Side-chain edits to a minibinder against a Burkholderiales core-binding domain

The starting design was a 78-residue minibinder modelled against a core-binding (CB) domain-containing protein from Burkholderiales. All structures and binding outcomes described here came from a prediction model, not from experiment.

Target sequence: MSLEIQINNSTYVNTNIRRRISLHGIEFDEEFLTNLVVKHLKEQSQVARPTMQTAYEIYMAENHSSHRRKFQSNANLYFNYFVQLFDDLPLDELRHHHITKYRDHQLARGLSPVSVRKHNNVLNAMINMAFKHLDLR

Starting design: SSEPQSLSKSTLRMMKLTARVYPGKPGLDPELVKKATAALDELLEKSTSDDPDEEIAFTEEQQEILREFIKSLIPLDQ

In silico complex, binder last:
């Protein structure tokens, strides 16, 4: 099954037709769950400091239907490696050196530079998406 | 009308993620969240591919648990 985009005017880039899901008389679409998770995490960030876990959850919600090979397992693995090094770091304590220390640690373990670049790209995507959604710097 | 006997893996993963971010939301029954999480874990363990569109079949009991879970989420969308 695939998303169908209907194009009908100058704003058509924002028009989507989402698959409807029915569970015994309850109907919803895939965006319902994503929007609810992101809304909850935004509300939670107003009463507690958002963390790297928060960023991971936003990233997974926004990319839940990604067809990239091993997307979910890779994102989970790289997030878990980050937490092993820095714990569940609050996003306001995140600095560039956390990413470079992550890179240096993984290179010292014997991972190739290409593999480590892939790790950093995914971690940076998590962080950037969270900053955008939560209006952080 | 026909009712689905399966859901896509991506939908099941989103339901599990939604259940994980509870209990910070008032209005969700913690026992329902626990039952839904257990059902979702069982279903996702049945996965045989990395295709997000993989359809994973569920039992009538699992369907009712997932239905009640989704139903409990609708008021929170307000």
């Amino acid at each position: 099954m695939s998303l169908e985009i209907q194009i009908n005017n100058s704003t058509y880039v924002n028009t989507n037709i989402r698959r409807r899901i029915s569970l015994h008389g309850i109907e919803f679409d895939e965006e319902f769950l994503t929007n609810l998770v992101v809304k909850h995490l935004k509300e939670q960030s107003q009463v507690a400091r958002p963390t790297m876990q928060t960023a991971y959850e936003i990233y997974m919600a926004e990319n839940h239907s990604s067809h990239r090979r091993k997307f979910q397992s890779n994102a989970n693995l790289y997030f878990n490696y980050f937490v092993q090094l820095f714990d569940d770091l609050p996003l306001d304590e995140l600095r560039h050196h956390h990413i470079t220390k992550y890179r240096d640690h993984q290179l010292a373990r014997g991972l190739s530079p290409v593999s480590v670049r892939k790790h950093n790209n995914v971690l940076n995507a998590m962080i950037n998406m969270a900053f955008k959604h939560l209006d952080l710097r | 009308s026909s009712e689905p006997q399966s859901l896509s893996k991506s939908t099941l993963r989103m339901m599990k993620l939604t259940a994980r971010v509870y209990p910070g939301k008032p209005g969700l029954d913690p026992e329902l969240v626990k039952k839904a999480t257990a059902a979702l874990d069982e279903l996702l363990e049945k996965s045989t591919s990395d295709d997000p569109d993989e359809e994973i079949a569920f039992t009538e009991e699992q369907q009712e648990i997932l239905r009640e879970f989704i139903k409990s989420l609708i008021p929170l969308d307000q």

The binder's first helix lay between two helical stretches of the target, with Met14, Leu17 and Val21 facing target residues that included Leu33, Val37, His40, Glu57 and Ala61. Its third helix ran across the target's Leu23, Ile26, Phe28 and Phe32, and a loop reached the target's His67. At the margins, binder Arg20 and Lys25 formed salt bridges with target Glu57 and Glu43. Each variant was made from, and compared with, the best design so far, termed the current lead.

1. The first variant was D50E/I70Y. Binder loop residue Asp50 had only grazed target Lys70, while Ile70, in the third helix, rested on target Phe28. Predicted binding suffered. Glu50 reached Lys70, and Tyr70 spread over the target's Phe28, Phe32 and Leu33 and hydrogen-bonded to its Asp29 backbone. Binder Phe58 and Arg67, however, lost interactions with target Leu23 and His24, suggesting that the larger ring displaced neighbouring contacts.

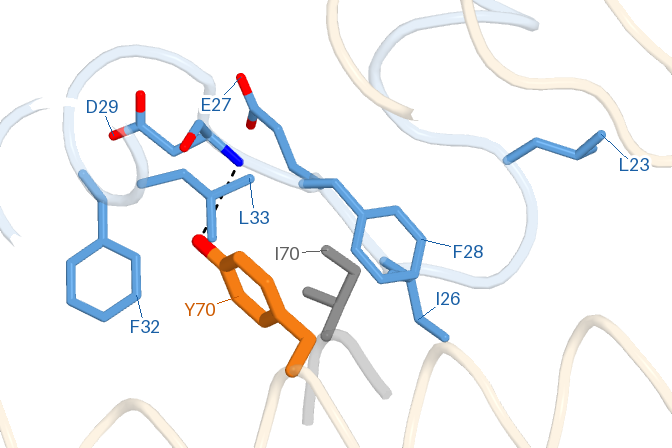
I70Y near target Phe28, Asp29, Phe32 and Leu33, with the old side chain in gray, the new one in orange and the target's residues in blue. Only one of the repeated predictions is pictured each time, with dashes for its possible hydrogen bonds; some don't hold up in repeat predictions, and the text doesn't count them.

2. M14P/L17I altered the middle of the first helix, where Met14 touched the target's Leu33, Thr34, Ala61 and His64, and Leu17 its Val37, Glu57, Met60 and Ala61. The computed verdict was a large loss. The variant could not be placed reliably on the target. Proline lacks the amide hydrogen that a helix needs and was the likelier cause, although isoleucine may have contributed.

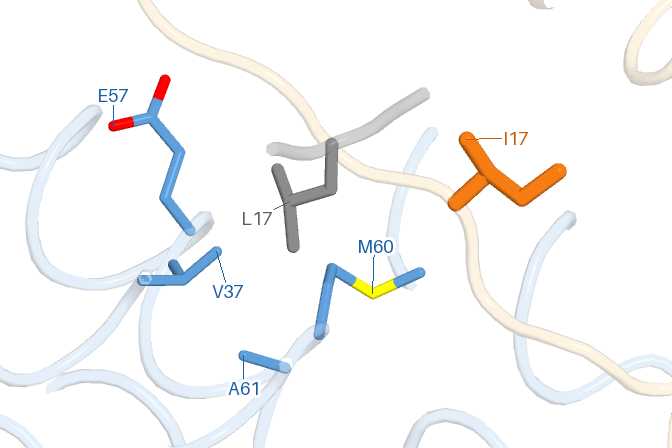
L17I, laid onto the earlier design's pose, with target Val37, Glu57, Met60 and Ala61.

3. M14H changed only the methionine lying between target Leu33 and His64. Binding held steady, per the model. His14 kept the target's Leu33, Thr34 and His64, gave up Ala61 and hydrogen-bonded to Thr34. The site apparently accepted a polar ring, perhaps because hydrogen bonding offset the lost packing.

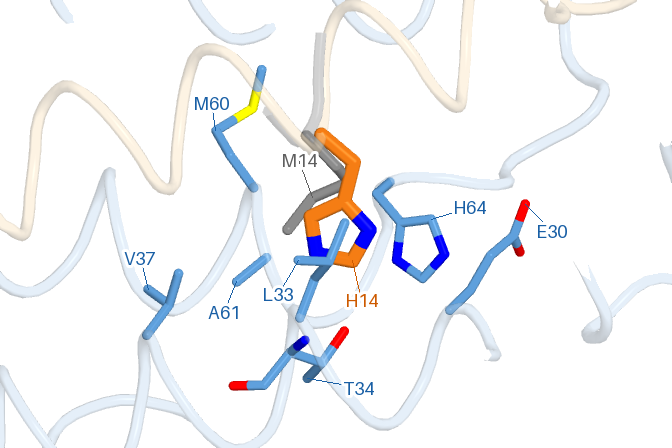
M14H among target Leu33, Thr34, Ala61 and His64.

4. V21T/D53E replaced a first-helix valine that met target Val37, His40 and Glu57, and a loop aspartate hydrogen-bonded to target His67. Following these edits, the binder was expected to bind less tightly. Glu53 retained His67 and added a salt bridge to target Arg19. Thr21 kept His40 and reached target Leu41 but left Val37 and Glu57. Exchanging a methyl for a hydroxyl plausibly cost more than the salt bridge returned, though the edits were not separated.

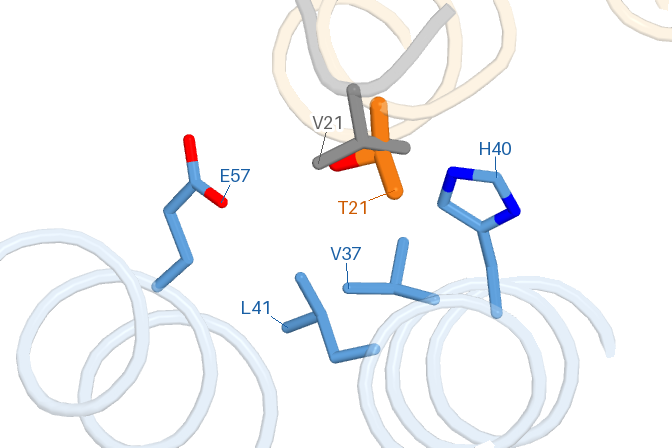
V21T with target Val37, His40, Leu41 and Glu57.

5. R67W/L76A concerned the third helix. Arg67 lay along target Leu23, His24 and Ile26 and hydrogen-bonded to the His24 backbone, while the backbone of Leu76 bonded to target Lys39. The result was a far worse predicted binder. Trp67 covered the same residues without the hydrogen bond, and Ala76 made no lasting contact. Binder Lys71, Leu73 and Asp77 also lost contacts with target Ile26 or Phe32, as though the helix had loosened along its length.

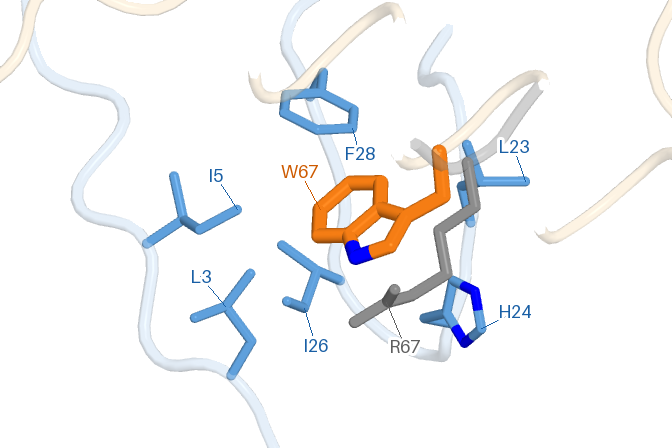
R67W beside target Leu23, His24 and Ile26.

6. D51S removed a charge from a binder loop residue that merely brushed target His67. Modelled binding was essentially unaffected. Ser51 found no stable partner, consistent with a peripheral position that had contributed little.

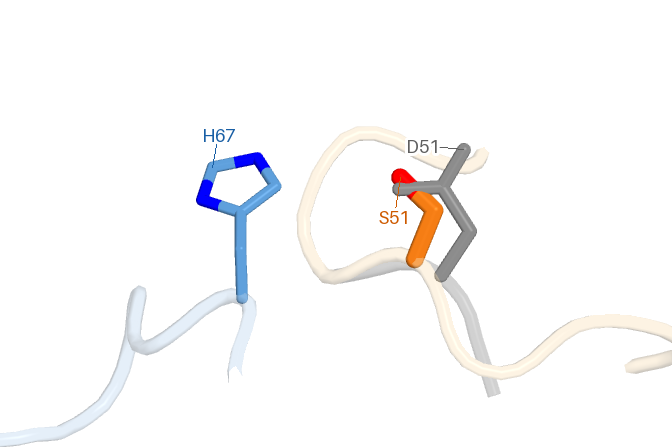
D51S near target His67.

7. M15D/R20Y edited the first helix at Met15, on the fringe of target Leu23, Phe28 and Leu33, and at Arg20, the partner of target Glu57. The prediction was a severe loss, with no dependable bound arrangement. Aspartate would have put a charge beside hydrophobic residues, and tyrosine could not form the salt bridge. Either might have been responsible.

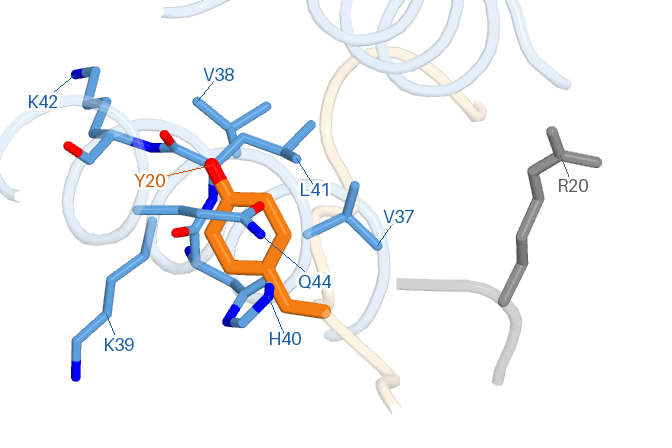
R20Y, laid onto the earlier design's pose, with target Val37, His40, Leu41 and Gln44.

8. In E3Q/S10Y, the outgoing residues were the N-terminal Glu3, which touched target His24, and Ser10, early in the first helix against target His64 and Ser65. Binding dropped sharply in the model. Gln3 no longer held the target, and Tyr10 lay against target Glu30 instead of the serine's partners. Binder Arg13 and Met14 lost target Gln72 and His64, respectively, suggesting that the ring was too bulky for this end of the helix.

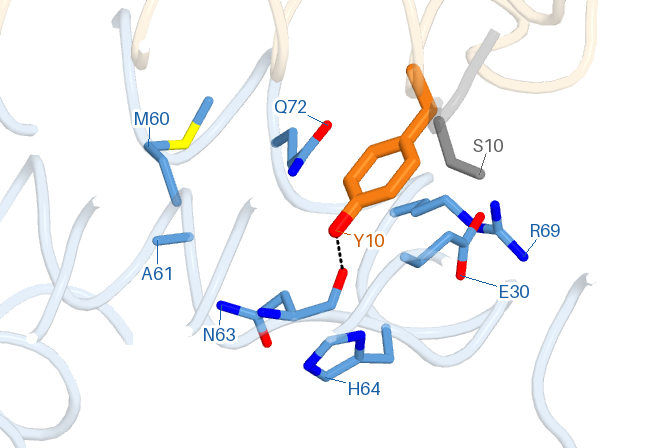
S10Y with target Glu30, His64, Arg69 and Gln72.

9. M14A shortened the methionine that spanned target Leu33, Thr34, Ala61 and His64. The variant was predicted to bind about as tightly as the current lead. Ala14 still touched Leu33 and His64, and binder Ser8, Ser10 and Thr11 gained hydrogen bonds to target Glu30. These may have compensated for the missing bulk; a long side chain was evidently dispensable here.

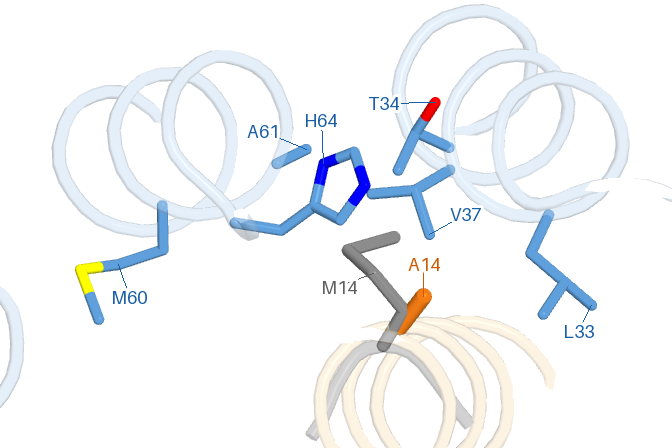
M14A with target Leu33, Thr34, Ala61 and His64.

10. L17Q/I74K replaced the first-helix leucine facing target Val37, Glu57, Met60 and Ala61, and a third-helix isoleucine only marginally in touch with target Ile26 and Phe32. This gave a better predicted binder, which became the current lead. Gln17 kept Val37 and Ala61 while hydrogen-bonding to the side chain and backbone of Glu57. Lys74 lay against Phe32 and bonded to the backbone of target Glu27. Both combine a carbon stem with a polar tip, which probably suited these mixed surfaces, but neither could be credited alone.

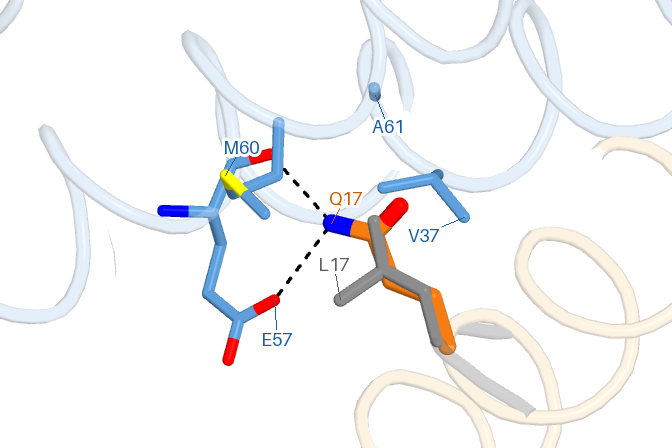
L17Q with target Val37, Glu57, Met60 and Ala61.

11. M15L/Y22Q changed two first-helix residues, Met15, now resting on target Phe28, and Tyr22, on target His40. Computed binding suffered badly. Leu15 touched target Leu33 instead of Phe28, while Gln22 met target Leu36 and hydrogen-bonded to His40. Binder Ser10 lost its bond to the target's His64 backbone, and Ile70 left target Ile26. The branched leucine may have shifted the helices, or glutamine may have been too polar for its site.

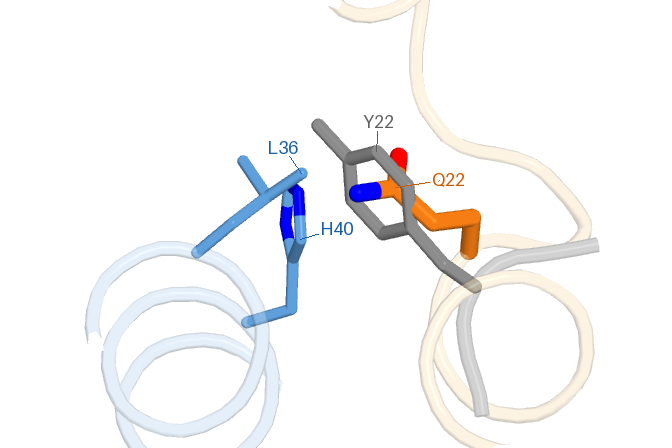
Y22Q beside target Leu36 and His40.

12. Y22L replaced only the tyrosine lying against target His40. The model returned a gain, and the edit was carried forward. Leu22 kept His40 and reached target Val37, while binder Lys25 settled against His40 and recovered a salt bridge to target Glu43 that had lapsed in variant 10. A compact aliphatic side chain seemed to fit this target helix better than the ring.

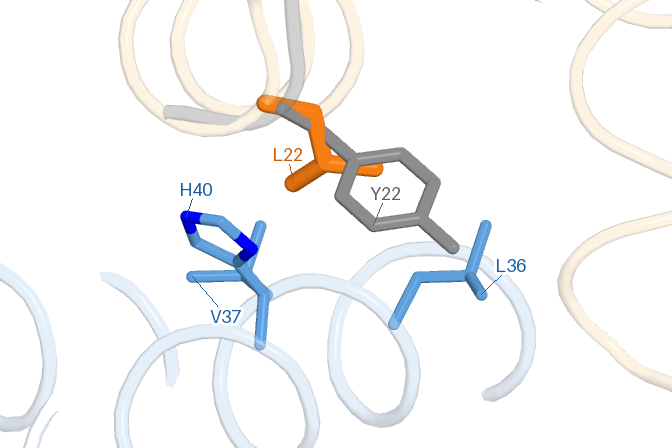
Y22L with target Leu36, Val37 and His40.

13. P4A/D77A acted near the binder's termini. Pro4 by now had no consistent contact, and Asp77 touched target Phe32. Binding rose, per the model, and this variant became the current lead. Ala4 made a backbone-to-backbone hydrogen bond with target Ser22, Ala77 stayed on Phe32, and binder Glu55 gained a salt bridge to target Arg19. Alanine supplies the amide hydrogen that proline lacks, and a methyl suits an aromatic face better than a carboxylate, so both edits may have helped.

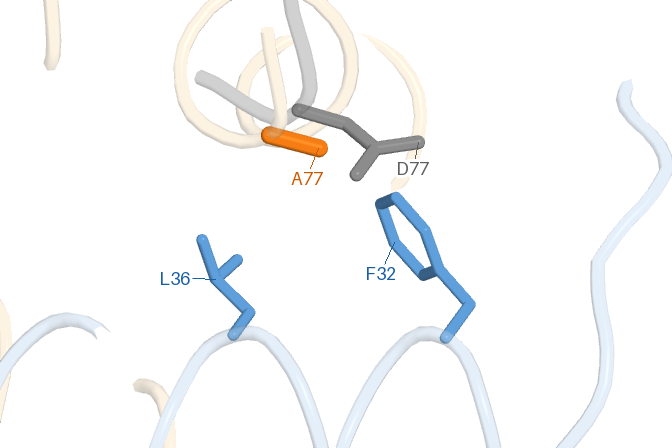
D77A near target Phe32 and Leu36.

14. A4P/K74Q restored proline where binder Ala4 bonded to target Ser22, and replaced the lysine that engaged target Glu27 and Phe32. The binder was then expected to hold the target less tightly. Pro4 disengaged, and Gln74 kept Phe32 but not the bond to Glu27. Binder Ser8 and Ser10 also released target Glu30. The loss was consistent with a role for the hydrogen bonds to the target's backbone, without showing which mattered more.

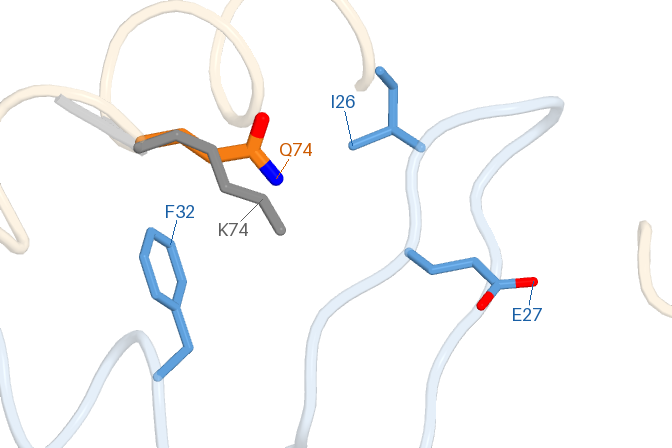
K74Q with target Ile26, Glu27 and Phe32.

15. Q17F/L22H put rings on the first helix in place of Gln17, bonded to target Glu57, and Leu22, which now lay against target Leu36 and His40. This made a much poorer predicted binder. Phe17 touched the target's Val37, Glu57, Met60 and Ala61 without hydrogen bonding, and His22 met its Leu36, Val37 and His40 and bonded to the Leu36 backbone. Contacts remained plentiful and did not explain so large a fall; crowding was one possibility.

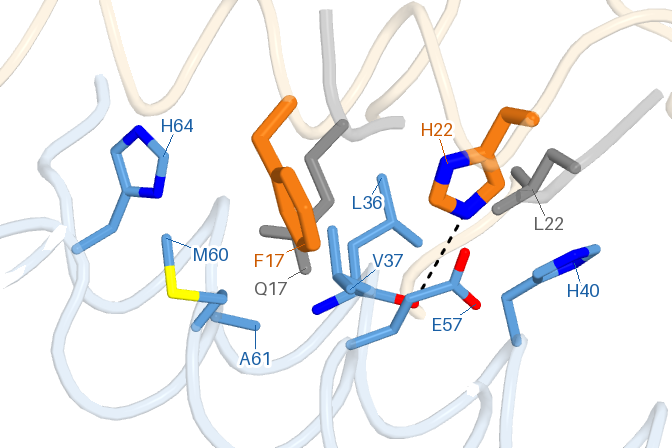
Q17F and L22H with target Leu36, Val37, His40, Glu57, Met60 and Ala61.

16. M14W enlarged the binder residue seated among target Leu33, Thr34, Ala61 and His64. Predicted binding deteriorated greatly. Trp14 left Thr34 and Ala61 and leaned on target Glu30, which lost hydrogen bonds from binder Ser8, Ser10 and Thr11. Since histidine and alanine had been tolerated, the indole probably exceeded the available space.

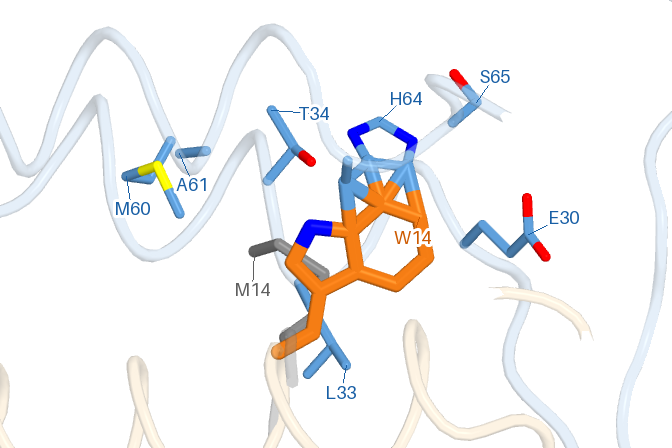
M14W with target Glu30, Leu33, Thr34, Ala61 and His64.

17. M14L/Q17L placed leucines at that same methionine site and at the glutamine bonded to target Glu57. The computed outcome was no appreciable change, and the current lead was retained. Leu14 touched the target's Glu30, Leu33, Ala61 and His64, and Leu17 its Glu57, Met60 and Ala61. Hydrophobic packing apparently could substitute for the glutamine's hydrogen bonds, at least alongside Leu14.

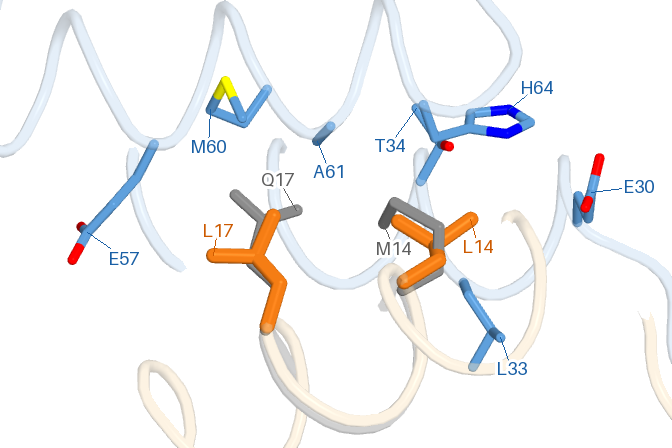
M14L and Q17L with target Glu30, Leu33, Glu57, Met60, Ala61 and His64.

18. M15R/V21I replaced the first-helix methionine on target Phe28 and the valine against target Val37, His40 and Glu57. Binding fell steeply in the model, which found no trustworthy placement for the variant. A charge beside Phe28 seemed the likelier cause, echoing the aspartate in variant 7, although the extra carbon at position 21 could not be excluded.

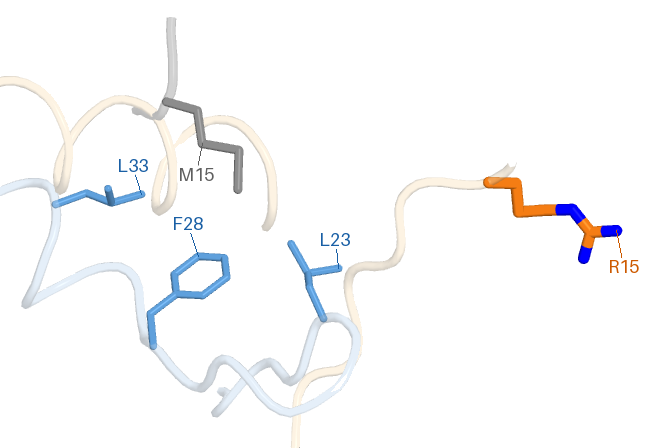
M15R, laid onto the earlier design's pose, with target Leu23, Phe28 and Leu33.

The best design overall was variant 13, carrying P4A/L17Q/Y22L/I74K/D77A. It was predicted to bind far better than the starting design, and its interface was modelled with confidence.

Final design: SSEAQSLSKSTLRMMKQTARVLPGKPGLDPELVKKATAALDELLEKSTSDDPDEEIAFTEEQQEILREFIKSLKPLAQ

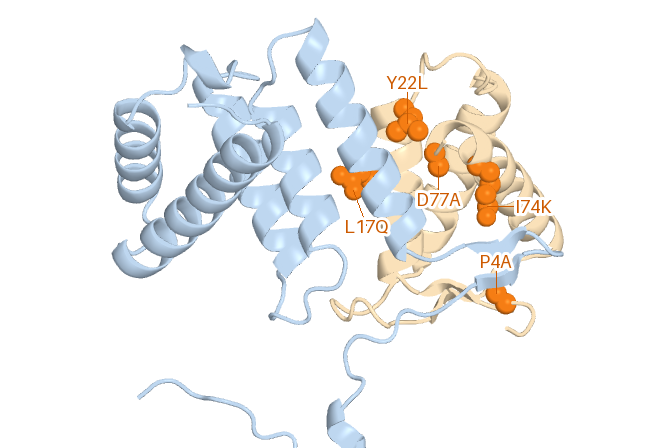
The whole final complex, with the target in pale blue, the binder in pale orange and the side chains that differ from the start as orange spheres.

The predictions favored a first helix whose side chains fitted without crowding. Binder position 14, between target Leu33 and His64, accepted methionine, alanine, histidine or leucine, and position 17 either glutamine or leucine. Position 22 preferred leucine to tyrosine against target His40. Met15 beside target Phe28 and Val21 against target Val37 were best retained, as were the small Ser10 and the Arg20 that paired with target Glu57, although all were varied only alongside other edits.

Along the target's strands and its Phe32, the predictions favored nonpolar packing combined with hydrogen bonds to the target's backbone, made by binder Ala4 to Ser22, Arg67 to His24 and Lys74 to Glu27, with Ile70 and Ala77 covering Phe28 and Phe32. Tryptophan at binder position 14 was the clearest thing to avoid. Paired edits also argued against proline at 4 or 14, charge at 15, and large rings at 10, 17, 67 and 70, since added contacts often came at the expense of neighbouring ones.